Scientist: The target is a bacterial Rieske domain-containing protein.

Target sequence: MSVDVGALDDFVVGEPRQLHVADKVLVGVRIDDEVFVLDDRCSHEEFPLSEGTVDLYSCEIECARHGAMFRLRDGEPMSLPATKPVGYYEVAIRDGRVEVFVP

Starting nanobody: QVKLQESGGGLVQPGGSLRLSCASSVPLSSFNAVGWYRQAPGKQRELVAGISLGGRTTYADSVKGRFTISRDDAKNTVFLQMNSLTTEDTAVYYCNAYKIVDKKTTLYWGQGTQVTVSS

Folding the sequences together gives this model.
Amino acid sequence: MSVDVGALDDFVVGEPRQLHVADKVLVGVRIDDEVFVLDDRCSHEEFPLSEGTVDLYSCEIECARHGAMFRLRDGEPMSLPATKPVGYYEVAIRDGRVEVFVP
Amino acid sequence: QVKLQESGGGLVQPGGSLRLSCASSVPLSSFNAVGWYRQAPGKQRELVAGISLGGRTTYADSVKGRFTISRDDAKNTVFLQMNSLTTEDTAVYYCNAYKIVDKKTTLYWGQGTQVTVSS
Repeated sequence: MSVDVGALDDFVVGEPRQLHVADKVLVGVRIDDEVFVLDDRCSHEEFPLSEGTVDLYSCEIECARHGAMFRLRDGEPMSLPATKPVGYYEVAIRDGRVEVFVP
Repeated sequence: QVKLQESGGGLVQPGGSLRLSCASSVPLSSFNAVGWYRQAPGKQRELVAGISLGGRTTYADSVKGRFTISRDDAKNTVFLQMNSLTTEDTAVYYCNAYKIVDKKTTLYWGQGTQVTVSS
């Protein structure tokens, strides 16, 4: 199913935004005119990724707790200490609205 | 007031080289990262190369091995060395930088410098 999580214009580029979608807590990150959505927890220690820092050029988010980097497109860990991906969710942008697909 | 000014663009033959410079009105250390984008006519602007405060570099696949980004913090200047140029590299090249303060991101752009690769 898809859930409308707001206007694209409300997403500040590079600024992680915590999203509450159904019973899930997710993080949305805008880069250019795309939005990426992951579980809002680092797979290493379940620390919220929405507290982390985005690298706009590599399209990654850094966990604030221990500096693990995750690729925004698919949640893959890009640096230690993380070894497991975080959940990622398909996104569509339609008529300036951001829709997140959750199972 | 942050100001980024590009220079070094011009006309070059295929196989040639150019070095772009971007002068910053503020210390480069005030940015989280600095880099270069380019835009060819009718195409979307794309990242070419970036360099972080810690020295980590990122390159677009299309330029990897041919382009080198570097920074000189004493001169507040970022460089893009472009070798083995092809007509596909013809574009306006923009200096870019960003700051993240209290989880807010501010982007800064230069005015652009034209690079034309033509025989």

Colleague: All structures and effects here come from comparing computed models of the interface, not from measurements.

Scientist: Numbering each chain sequentially, what does R56L/T58W do to the nanobody?

Colleague: It is predicted to impair binding severely. R56 in CDR2 forms salt bridges with target D55 and E60, and T58 rests against target Y57. The variant has no reliable placement. Lost charge pairing or tryptophan's bulk could be responsible, and the starting design remains the running best.

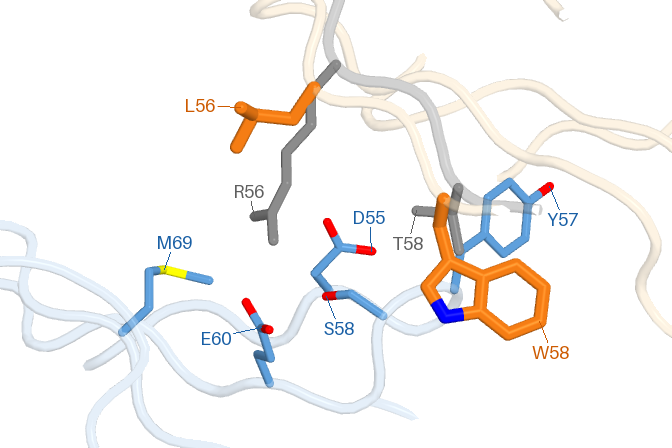
R56L/T58W near target D55, Y57 and E60, with old side chains gray, new ones orange and target residues blue. Here and below, any dashes link polar atoms that lie close in one sampled model; the description keeps to bonds found in a majority of the models.

Scientist: What about G35K/Y98L?

Colleague: That is expected to hurt badly. The backbone of G35 in CDR1 hydrogen-bonds to target Y57. Y98 in CDR3 lies against target L56 and Y57 and hydrogen-bonds to the L56 backbone. No dependable complex emerges, perhaps because lysine crowds the site while leucine cannot replace the ring.

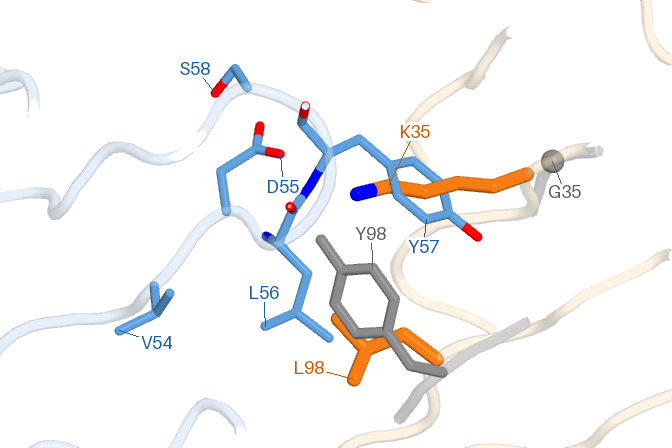
G35K/Y98L overlaid on the earlier pose, near target L56 and Y57.

Scientist: And F31L/S52R?

Colleague: This step is predicted to improve binding and becomes the running best. Position 31 in CDR1 makes no lasting contact before or after. Neither does S52 in CDR2, but R52 forms a salt bridge with target D55 and leans on target Y57. Arginine's reach and charge are the likely explanation, though the mutations aren't separated.

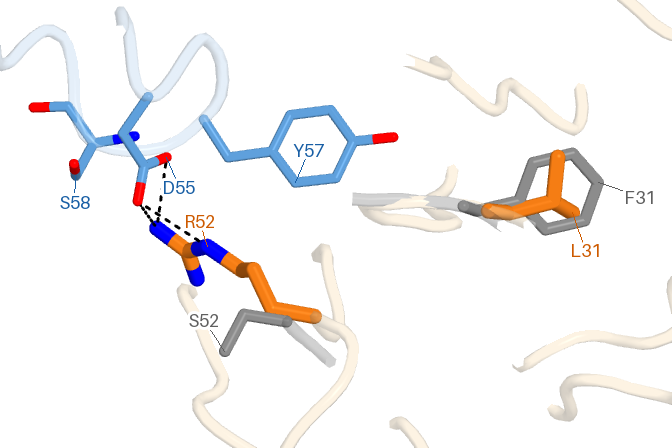
F31L/S52R with target D55, Y57 and S58.

Scientist: With those carried forward, how does V34T/G50S fare?

Colleague: It is predicted to be very damaging. V34 in CDR1 and G50 in CDR2 only graze target Y57, so their contacts don't explain why the variant finds no convincing pose. Polar groups there might disturb the nanobody's local structure.

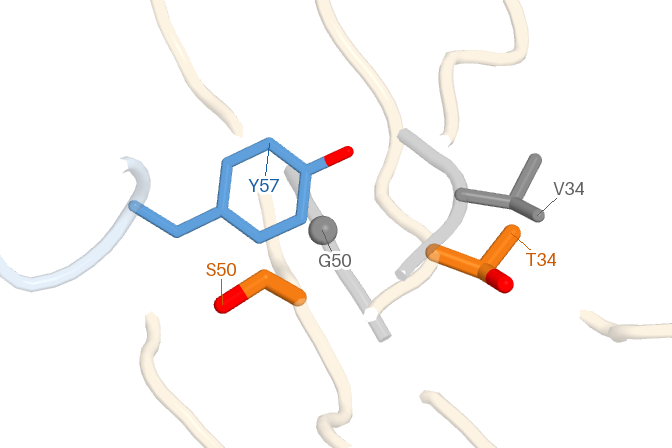
V34T/G50S beside target Y57.

Scientist: What happens with G50M/R56H?

Colleague: Binding is predicted to suffer greatly, and the complex can't be modelled with confidence. Methionine adds bulk near target Y57, while histidine, shorter than arginine and mostly neutral, is a poor substitute opposite target D55 and E60. Either could matter.

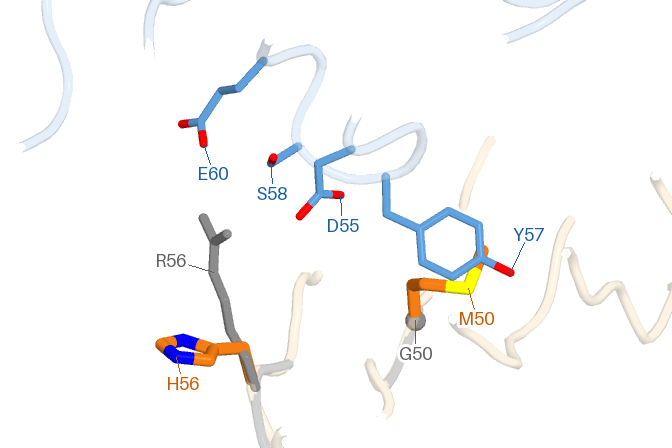
G50M/R56H overlaid on the earlier pose, near target D55, Y57 and E60.

Scientist: How about G35R/Y98K?

Colleague: The pair is expected to hurt severely, leaving no trustworthy pose. The target has acidic residues nearby, but these positions face its L56 and Y57, where long, charged side chains are probably hard to bury.

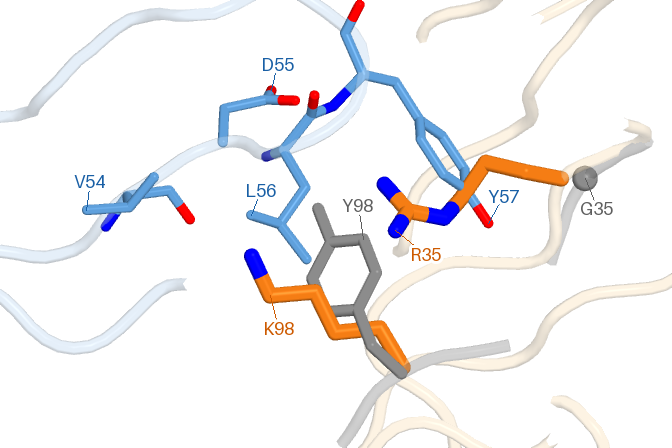
G35R/Y98K overlaid on the earlier pose, near target L56 and Y57.

Scientist: What does T105I/L107F do in CDR3?

Colleague: It is predicted to impair binding. T105 nestles against target G14 and hydrogen-bonds with its backbone, with a further backbone hydrogen bond to target E15. L107 touches target V13 and L56. Both replacements contact only L56. The nanobody's R52 also leaves target Y57 and pairs with target E62, suggesting a shifted pose. Extra hydrophobic bulk apparently doesn't repay the lost hydrogen bonds.

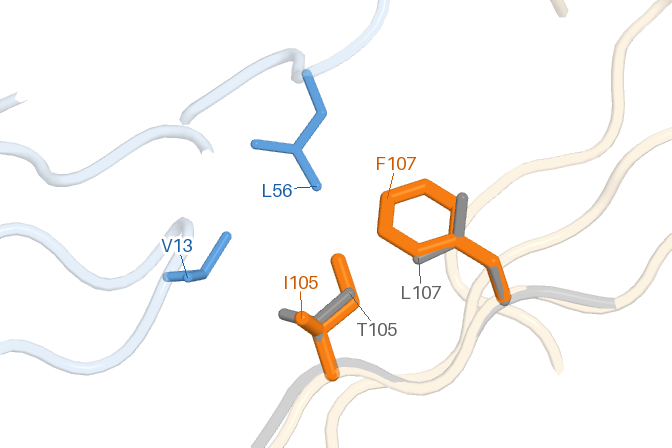
T105I/L107F with target V13 and L56, the old binder overlaid on the new pose.

Scientist: And I100T/L107Q, in the same loop?

Colleague: That is predicted to be advantageous, making it the running best. I100 just brushes target T53 and V54, and T100 has no steady contact. Q107 keeps target L56 but loses V13, and the nanobody's T105 loses its bond to target E15. These losses don't explain the gain, though polar side chains may suit partly exposed positions.

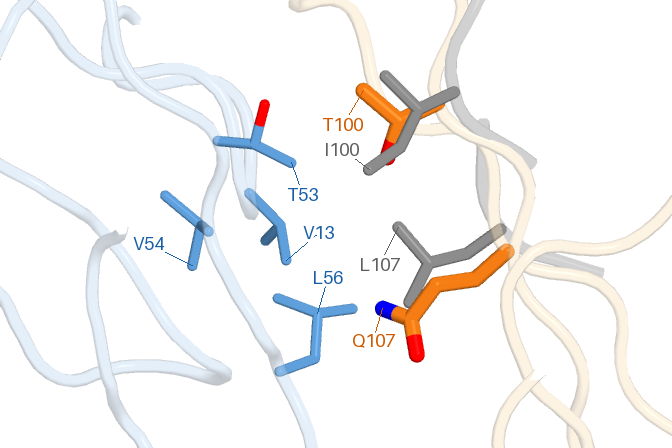
I100T/L107Q with target V13, T53, V54 and L56.

Scientist: Building on that, what about R52P/T58E?

Colleague: It is expected to hurt. R52 now pairs with target D55 and hydrogen-bonds to target S58, whereas proline only lies against target Y57. E58 keeps threonine's contact with Y57 and adds S58, but the nanobody's R56 loses its bridge to D55. Removing positive charge and adding negative charge probably suits this acidic patch poorly.

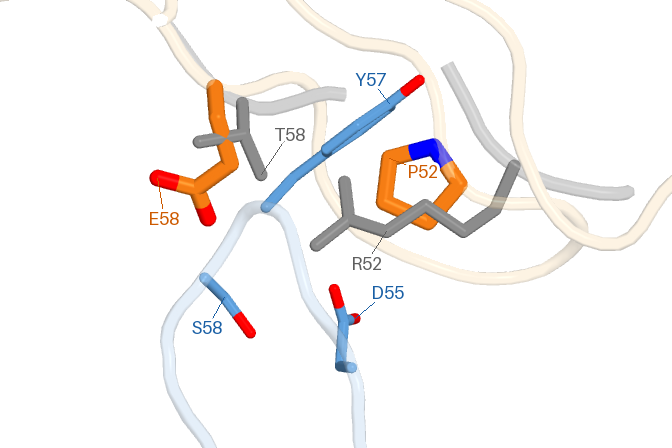
R52P/T58E with target D55, Y57 and S58.

Scientist: How does G35A/T105D compare?

Colleague: It is predicted to be highly damaging. A35 presses against target Y57 without glycine's backbone hydrogen bond. D105 leaves target G14 for a salt bridge with target R73. Elsewhere, the nanobody's R56, Y98 and K103 lose polar bonds to target D55, L56 and E51, respectively. The new bridge seems to come with a dislodged interface.

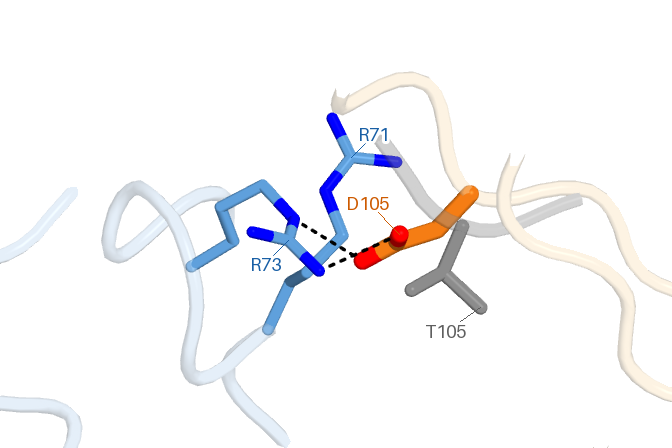
T105D with target R71 and R73, the old binder overlaid on the new pose.

Scientist: What of R52S/T105S?

Colleague: This is predicted to impair binding. S52 makes no steady contact, giving up arginine's bonds to target D55 and S58. S105 only skims target V13, G14 and L56. Serine retains a hydroxyl, so threonine's methyl may help position that group against G14, although the reversion at 52 could explain the outcome alone.

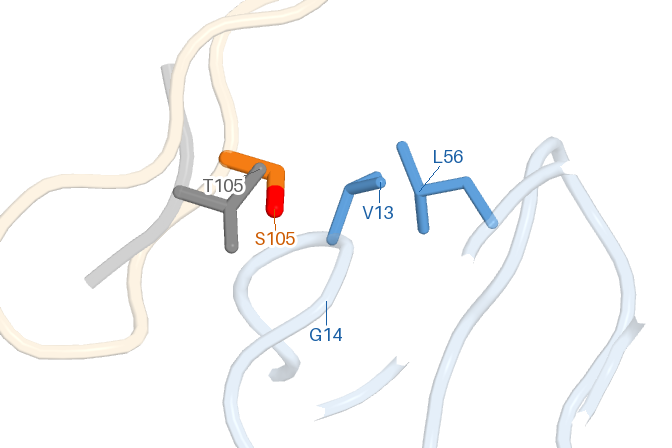
T105S with target V13, G14 and L56.

Scientist: And R52N/Y98L?

Colleague: It is expected to hurt greatly, with no credible pose. Asparagine can't form a salt bridge to target D55, and leucine offers target L56 and Y57 no aromatic face. Since the previous step retains a pose without R52, I suspect Y98L contributes.

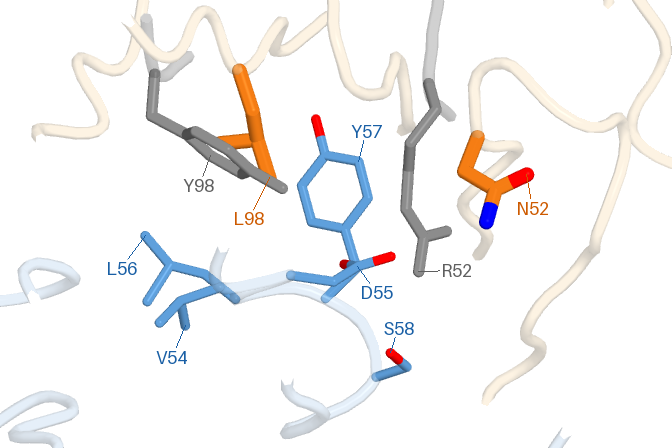
R52N/Y98L with target D55, L56, Y57 and S58.

Scientist: What does V34A/K104R change?

Colleague: It is predicted to be tolerated, with essentially no difference, so the running best stays. Position 34 still grazes target Y57, and position 104 in CDR3 keeps its charge and faint contact with target E15. Both seem to allow conservative changes.

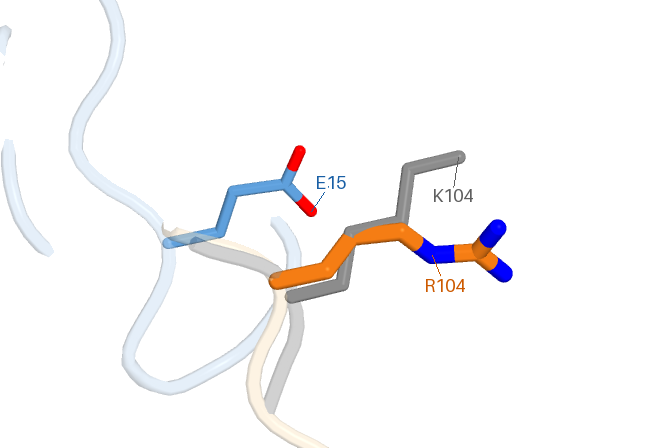
K104R beside target E15.

Scientist: How about Y98M/Q107L?

Colleague: That is predicted to impair binding drastically, and no reliable complex forms in the model. Both original residues lie against target L56. Leucine at 107 is accommodated in earlier designs, so the likelier cause is flexible methionine replacing the ring that also meets target Y57.

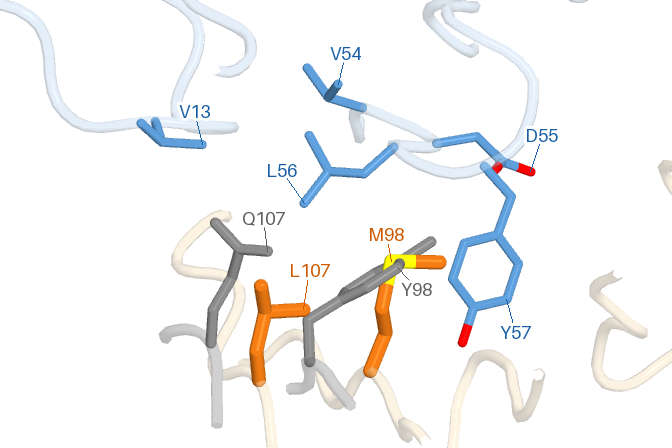
Y98M/Q107L with target V13, L56 and Y57.

Scientist: And G35I/N96R?

Colleague: The step is predicted to be severely damaging. N96 in CDR3 makes two hydrogen bonds with target Y57, one involving backbone, alongside the one from G35. The variant can't be placed confidently, plausibly because larger side chains fill the space that tyrosine needs.

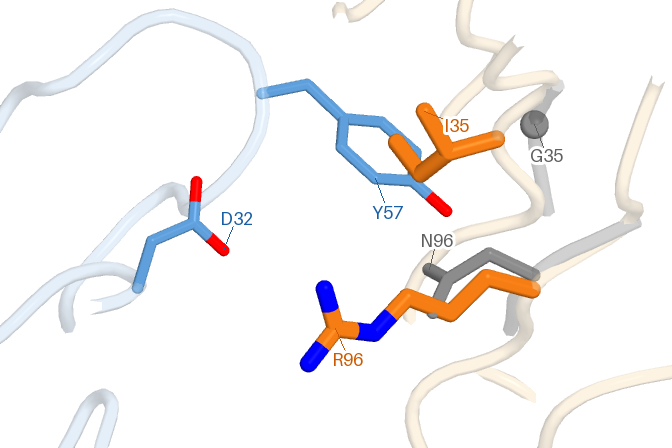
G35I/N96R overlaid on the earlier pose, near target D32 and Y57.

Scientist: What happens with A33G/K103T?

Colleague: It is expected to help and becomes the running best. A33 in CDR1 rests against target Y57, which glycine hardly reaches. In CDR3, T103 keeps lysine's contact with target E51 but not the salt bridge. The nanobody's R52 gains packing against target D55, while Y98 loses its hydrogen bond to target L56. Smaller residues may let the surfaces settle differently, but the contacts don't clearly explain the gain.

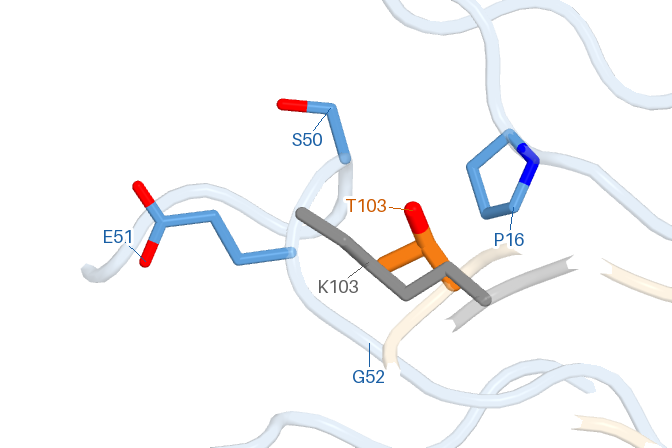
K103T with target P16, S50, E51 and G52.

Scientist: From there, what does G35V/R52N do?

Colleague: It is predicted to be very damaging, without a dependable pose. Valine puts a branched side chain beside target Y57, and asparagine lacks the charge and length with which R52 engages target D55 and Y57. Both changes may contribute.

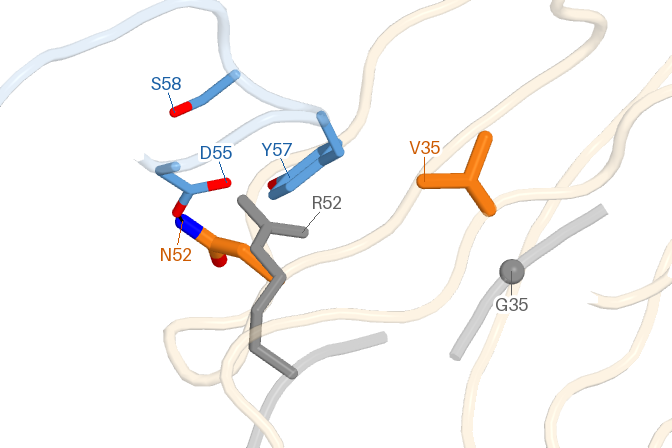
G35V/R52N with target D55, Y57 and S58.

Scientist: Which design comes out best overall?

Colleague: The one carrying F31L/A33G/S52R/I100T/K103T/L107Q. It is predicted to bind much better than the start, with a confidently modelled interface.

Final nanobody: QVKLQESGGGLVQPGGSLRLSCASSVPLSSLNGVGWYRQAPGKQRELVAGIRLGGRTTYADSVKGRFTISRDDAKNTVFLQMNSLTTEDTAVYYCNAYKTVDTKTTQYWGQGTQVTVSS

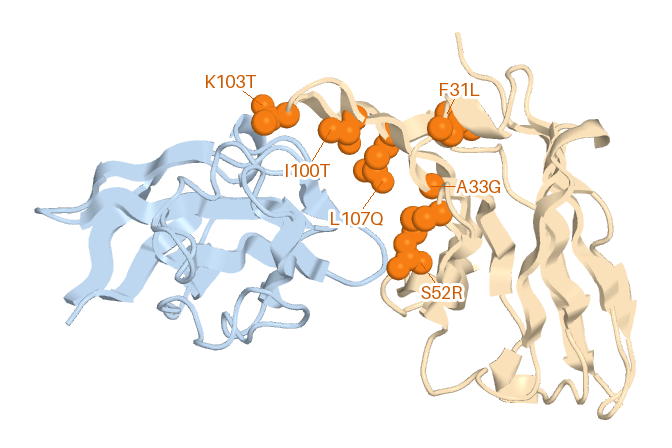
The final complex, with the target pale blue, the binder pale orange and side chains that differ from the start as orange spheres.

Scientist: So what does this target want from a binder?

Colleague: The predictions favor a snug pocket for target Y57. The nanobody's G35 and N96 supply hydrogen bonds, while framework Y37 and L47, together with R52, T58 and Y98, pack around it. Y98 also covers target L56, and its ring seems more important than its hydrogen bond, which the final design lacks.

Around that pocket, they favor positive residues facing the target's acids: R52 and R56 at D55, R56 at E60, framework R45 at D32, and K104 at E15. They also favor neutral polar residues along CDR3, with T105 hydrogen-bonding to target G14 and E15, T103 against target E51 and Q107 against target L56.

They disfavor enlarging the nanobody's G35 or G50, replacing Y98, N96 or T105, and removing R52 or R56. Every step changes two residues, however, so each preference for a single position is an inference.